# Tuning a minibinder against a Bacteroidales nucleotidyltransferase domain

The target is a polymerase beta nucleotidyltransferase domain-containing protein from Bacteroidales.

Target sequence: MYGLSDTVITDICSVFRSFPNIDKVLIFGSRAKGTYSEGSDIDLAAVGENITFNQLMDINIQIEDLGLLYKVDVVDYNKNVGTPIGEHIDRVGLLFYEKQ

Starting binder: IDKDIVKDILRKILRIARKYNLLNEDIFEYAEGLIKDEDTSIRKLYHFLRFLFKILEKLKKFSPGLDPDAQEAADEIISILYFLIRIIEREQ

Predicted complex (target, then binder):
């Protein structure tokens, strides 16, 4: 899915599950467009209520600590609404994770 | 590398980023907290520098209509971050 193994997806989603205020995560960029190469970044946008910047940094650090072979970037969707990044997410974003 | 030197470079980066509206306000607030806190570790600074590097690369990638002066400022900051991150990584 998105050129990623199930293990990679599962490991990243486990990080998001530990943050109950995150309702879903969208993937964007080349992997959402289907234009990725093997080494392409994993661009993610977290959607939720009152995501603090401290939480965002904690999420990014925890994902880095997974030791994946990919650069994983997590942004706060709501902080990017109306910006060029937000407009791109709106155009191409696909569901990556959804809280149950 | 000296933590105070890293903080001084970060202050310059933030000044440029603010002038050209490259970052959201919560990023400036978090960075200010890191700079003011004398107990901030080099590791915590390192992770924040990597976050800035990634977000600015993303800004350039997804903002083809970015003002030329803002694009040049983003390029300058990215170059500074790359160099600084490499220095910190070599000393680990």

All structures here, and all verdicts on whether a change helps, hurts or preserves binding, are computed rather than measured.

## Step 1: S63D

S63D, in a binder loop, is predicted to be tolerated. Aspartate rests against target Pro84 just as serine does, and its charge finds no partner. The starting design remains the incumbent, the best so far and the basis for the next step.

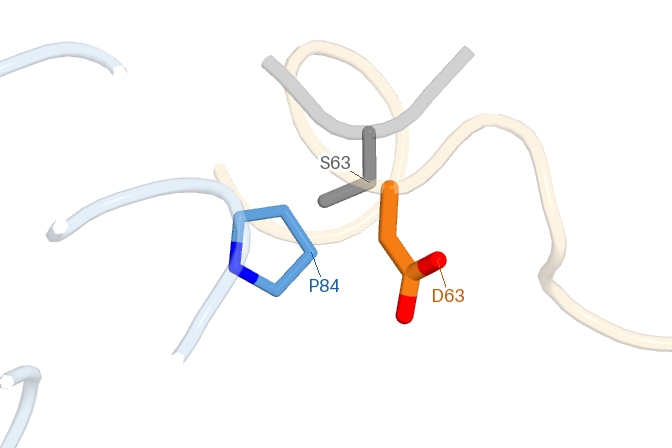
S63D beside target Pro84, with the old side chain in gray, the new one in orange and the target in blue. The close-ups each come from a single predicted structure, whose polar contacts are dashed; the text follows the consensus of the predictions, so the two can differ.

## Step 2: F51Y/E57Q/L59F

F51Y/E57Q/L59F, all in helix 3, comes out behind in the prediction. Binder Phe51 lies against target Phe53, Leu56, Met57 and Asn60, and tyrosine loses Leu56. Position 57 has no lasting contact either way, and position 59 still only grazes target Ile85. A hydroxyl may suit this largely hydrophobic patch poorly, but its effect is not isolated.

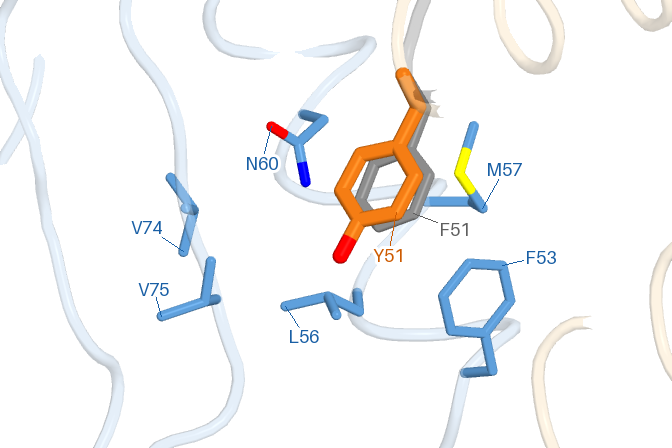
F51Y among target Phe53, Leu56, Met57 and Asn60.

## Step 3: R50G/K54L/K61R

R50G/K54L/K61R, also in helix 3, is predicted to impair binding. Glycine gives up binder Arg50's salt bridge to target Glu64. Leucine still touches target Asp73 but cannot make Lys54's salt bridges to target Glu64 and Asp73 or its hydrogen bond to the Val72 backbone. Binder Arg61 gains a bridge to target Asp43, apparently too little compensation, and glycine may also weaken the helix.

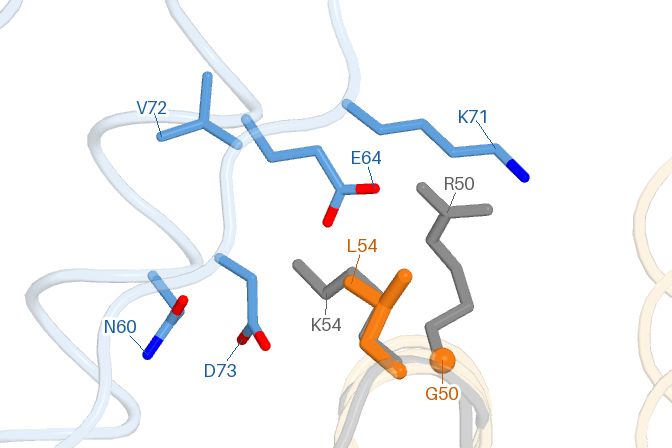
K54L and R50G with target Glu64, Val72 and Asp73.

## Step 4: I27V

The prediction for I27V, in helix 2, is level with the incumbent. Valine is a carbon smaller but still reaches target Phe53, which probably explains the tie.

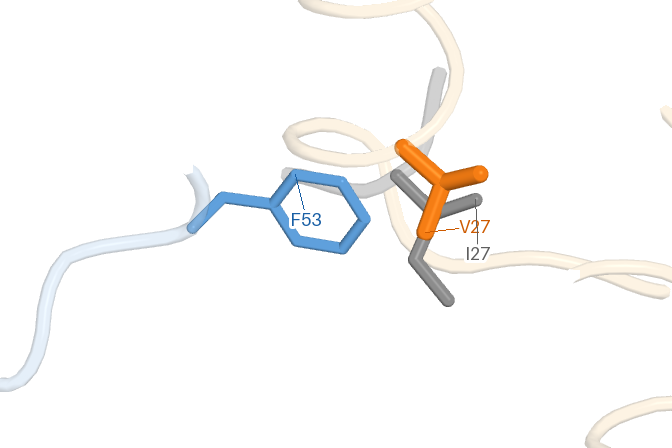
I27V next to target Phe53.

## Step 5: D26N/K54S/F62W

D26N/K54S/F62W leaves predicted binding about unchanged. In helix 2, Asn26 touches target Lys79 but loses aspartate's salt bridge to it and its contact with target Phe53. In helix 3, Ser54 trades lysine's polar network for a hydrogen bond to target Asp73. Binder Trp62 keeps target Phe28 and His88, adds a hydrogen bond to the latter and drops Ile85. Gains and losses may cancel.

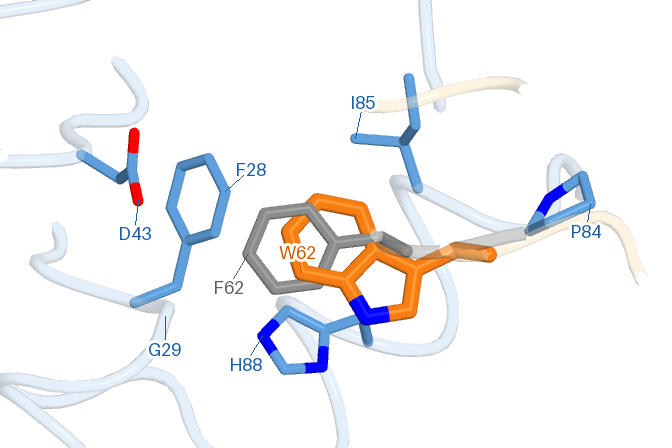
F62W with target Phe28, Pro84, Ile85 and His88.

## Step 6: D26E/F51Y/E57I

D26E/F51Y/E57I is predicted to be severely damaging. In the incumbent, Asp26 pairs with target Lys79, Phe51 covers the hydrophobic patch and Glu57 has no stable partner. The variant cannot be placed reliably on the target, so contacts cannot explain the result. It shares F51Y with step 2, which is suggestive only.

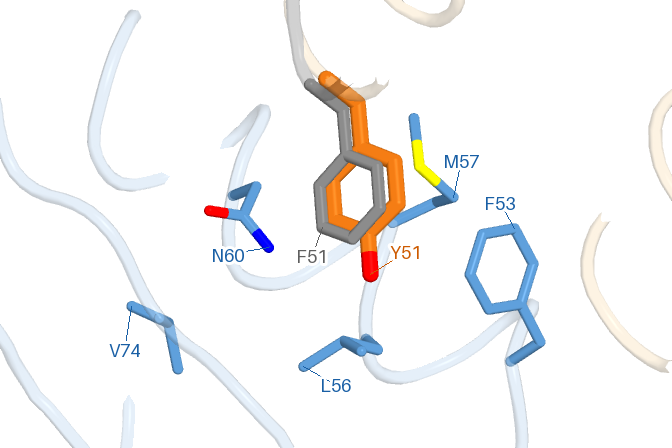
F51Y with target Phe53, Leu56, Met57, Asn60 and Val74.

## Step 7: N24P/F48L/K58W

N24P/F48L/K58W comes out even in the prediction. Loop residue 24 loses its faint contact with target Lys79 and Asn80. In helix 3, Leu48 only brushes target Phe53 and Met57, where phenylalanine sits snugly. Binder Trp58 forfeits lysine's salt bridges to target Asp43 and Asp73 but lies against target Phe28, Asp43, Val75 and Ile85, so nonpolar contact may substitute for charge pairing.

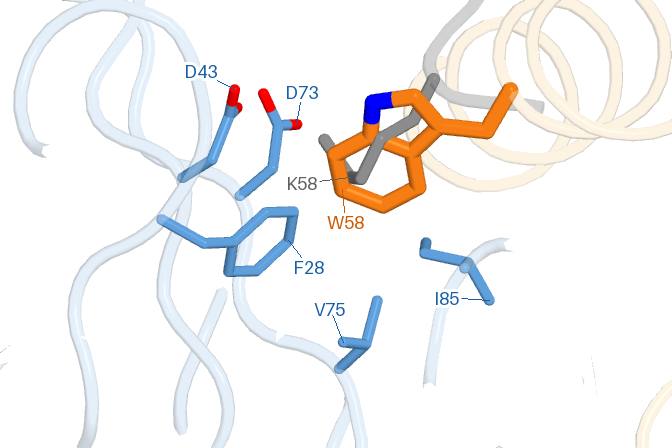
K58W among target Phe28, Asp43, Asp73, Val75 and Ile85.

## Step 8: F48L

On its own, F48L is predicted to be tolerated. Leucine loses target Phe53 and hardly reaches Met57, suggesting that the binder does not depend on an aromatic ring here.

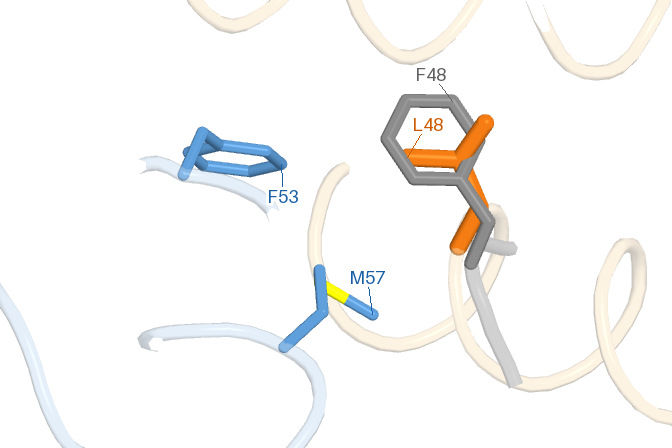
F48L facing target Phe53 and Met57.

## Step 9: F51N

F51N makes little difference to predicted binding. Of phenylalanine's target partners, asparagine keeps only Met57. Meanwhile binder Lys54 gains a hydrogen bond to target Asn60, and binder Ile55 meets target Phe53, perhaps making up the loss. If tyrosine is a problem at this position, polarity alone is unlikely to be why, and its bulk may matter.

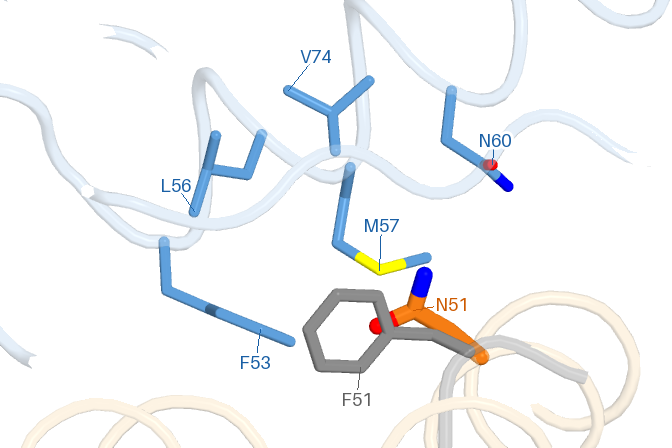
F51N beside target Phe53, Leu56, Met57 and Asn60.

## Step 10: N24R/R43K/H47V

N24R/R43K/H47V comes out far ahead in the prediction and displaces the starting design as the incumbent. In helix 3, His47 touches target Ile61 and hydrogen-bonds to Glu64, whereas the smaller, nonpolar valine nestles against target Asn60, Ile61 and Glu64. A turn away, Lys43 forms a salt bridge with target Asp65, which arginine only skims. Loop residue Arg24 leans on target Lys79 despite their like charges.

The neighbors shift too. Binder Lys44 reaches target Ile61, and binder Arg50 meets target Lys71 and takes over the hydrogen bond to the Val72 backbone from binder Lys54, which also loses its bridge to target Glu64. The helix may be seating better, though this step cannot assign credit to any one replacement.

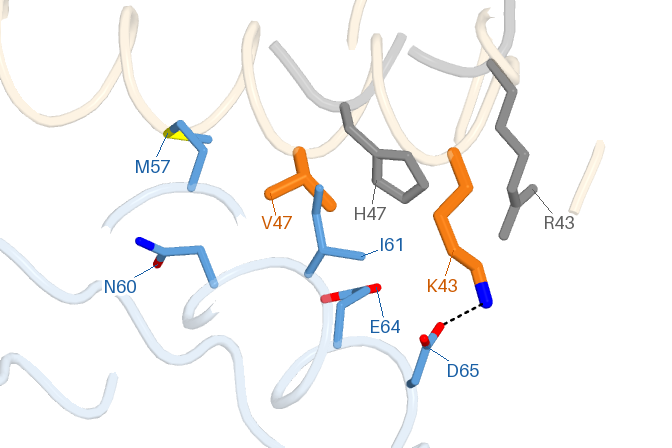
H47V and R43K with target Asn60, Ile61, Glu64 and Asp65.

## Step 11: L59I

L59I, in helix 3, is predicted to be neutral and is not kept. Both side chains make only glancing contact with target Ile85, so swapping isomers changes little at the interface.

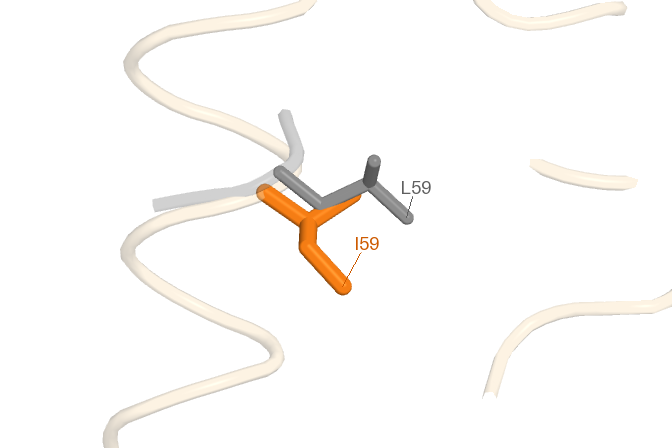
L59I, with no target residue near enough to draw.

## Step 12: I55M

I55M, in helix 3, is predicted to be advantageous and joins the incumbent. Neither side chain holds a steady contact with the target, although the salt bridge to target Asp73 passes from binder Arg50 to Lys58. Flexible methionine might let its neighbors settle differently, but direct contacts do not explain the gain.

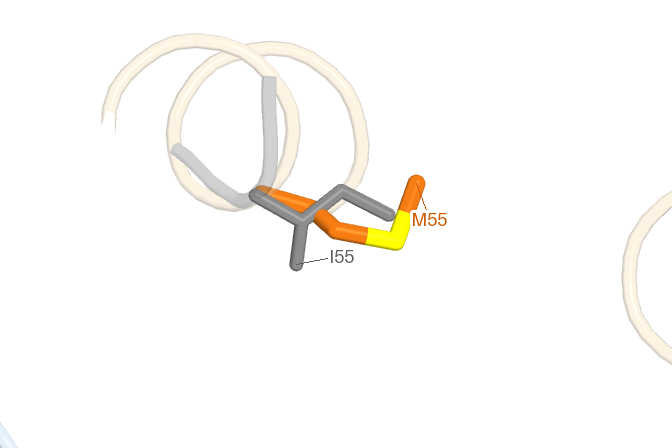
I55M, with no target residue within drawing range.

## Step 13: K44Y/Y46F/F51Y

K44Y/Y46F/F51Y, all in helix 3, falls far behind in the prediction. Each position keeps its target partners: Ile61 for 44, a faint touch of Glu64 and Lys71 for 46, and Phe53, Leu56 and Met57 for 51. Elsewhere, binder Phe48 loses target Met57, and binder Lys54 and Lys58 lose their bridges to target Asp43 and Asp73, respectively, while binder Arg50 regains Asp73. Added bulk may nudge the helix, with F51Y again an unproven suspect.

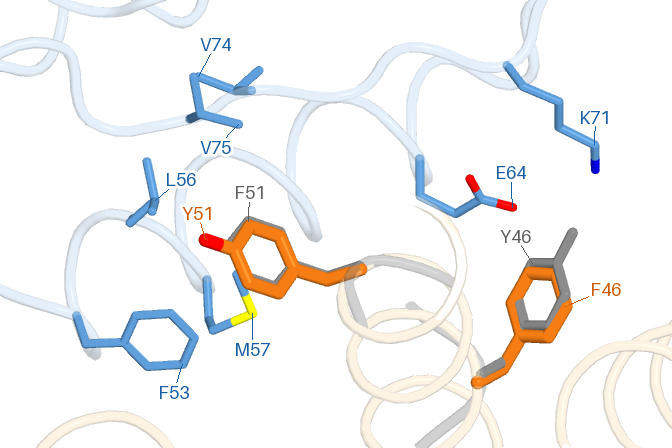
F51Y and Y46F with target Phe53, Leu56, Met57, Glu64 and Lys71.

## Step 14: Y30E

Y30E, in helix 2, is predicted to impair binding greatly. Tyrosine spans target Phe53, Asn54 and Met57, while glutamate reaches only Phe53. Binder Asp26 and Ile27 also come away from target Phe53, although Asp26 gains a salt bridge to target Lys79. The ring probably anchors this helix on the hydrophobic patch.

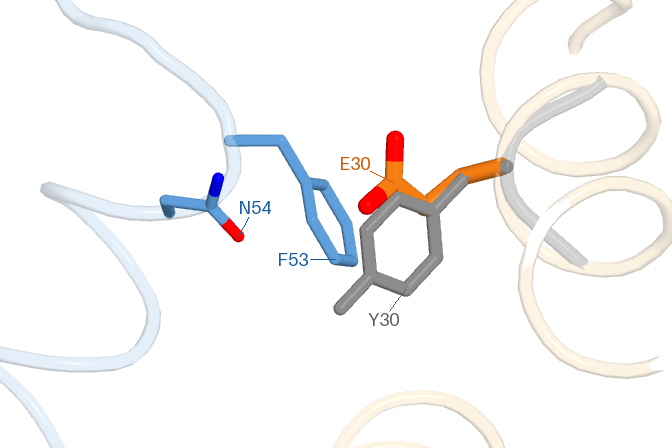
Y30E near target Phe53 and Asn54, with the old binder overlaid on the new pose.

## Step 15: V47H

V47H, restoring the original residue, is predicted to be highly damaging. Histidine recovers its hydrogen bond to target Glu64 but loses Asn60. Binder Lys44 leaves target Ile61, and binder Arg50 no longer rests on target Lys71. Binder Lys54 returns to target Glu64 and Val72 at the expense of Asp41. This single replacement shows that Val47 matters to the prediction, plausibly because a compact fit is worth more than the hydrogen bond.

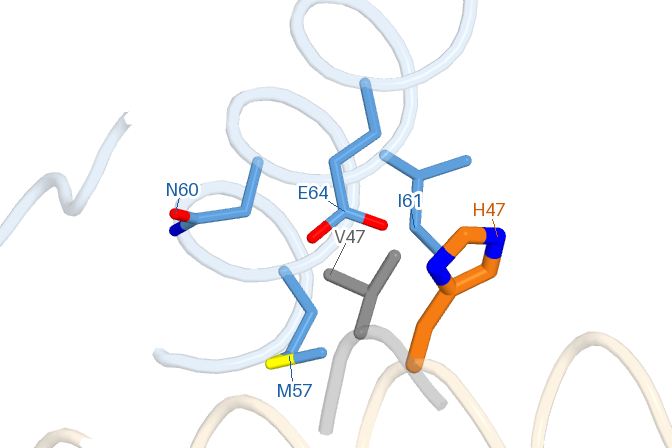
V47H among target Met57, Asn60, Ile61 and Glu64.

## Step 16: Y30G

With Y30G, the design comes out far behind in the prediction. Glycine scarcely reaches target Phe53 and loses Asn54 and Met57. Binder Asp26 and Ile27 again leave target Phe53, and binder Leu34's new contact with it brings no rescue. Since glutamate and glycine both fare badly, the missing ring is the likeliest common cause.

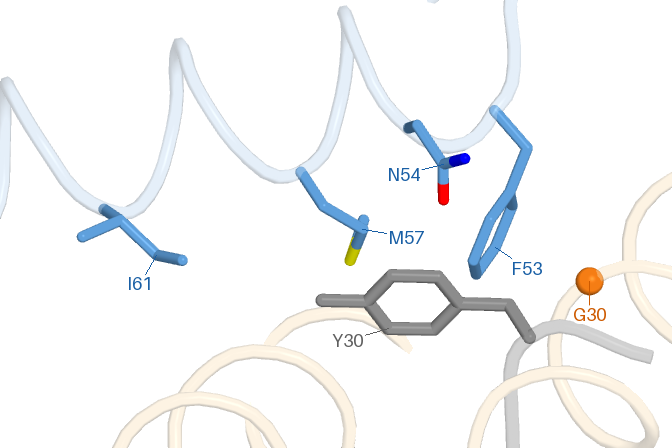
Y30G with target Phe53, Asn54, Met57 and Ile61.

## What this target wants

The best design is the incumbent from step 12, N24R/R43K/H47V/I55M, which is predicted to bind far better than the start.

Final binder: IDKDIVKDILRKILRIARKYNLLREDIFEYAEGLIKDEDTSIKKLYVFLRFLFKMLEKLKKFSPGLDPDAQEAADEIISILYFLIRIIEREQ

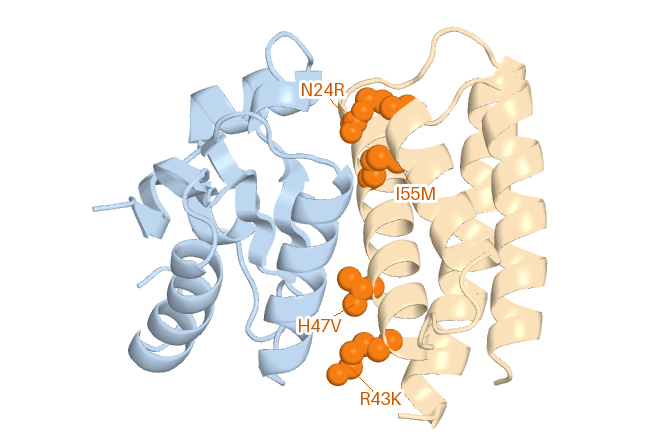
The final complex, with the target pale blue, the binder pale orange and side chains that differ from the start as orange spheres.

The predictions most clearly favor two binder features: tyrosine's broad ring at position 30, over target Phe53, Asn54 and Met57, and a compact nonpolar valine at 47, against target Asn60, Ile61 and Glu64. They also prefer methionine to isoleucine at 55, apparently for indirect reasons.

Around these, the favored design offers positive side chains to the target's acidic ones: binder Lys43 to Asp65, Arg50 to Glu64, Lys54 to Asp41 and Asp43, and Lys58 to Asp73. Their individual worth is untested, as is that of binder Arg24. Binder Ile27, Phe48 and Phe51 help cover target Phe53, but in the starting design they accept valine, leucine and asparagine, respectively. Binder Phe62 covers target Pro84, Ile85 and His88, and tryptophan at 58 or 62 is tolerated in the combinations tried.

The predictions argue against removing the ring at 30, returning histidine to 47, or stripping the charges from 50 and 54 together. Tyrosine at 51 also deserves caution: it is never tested alone, but every design carrying it comes out behind.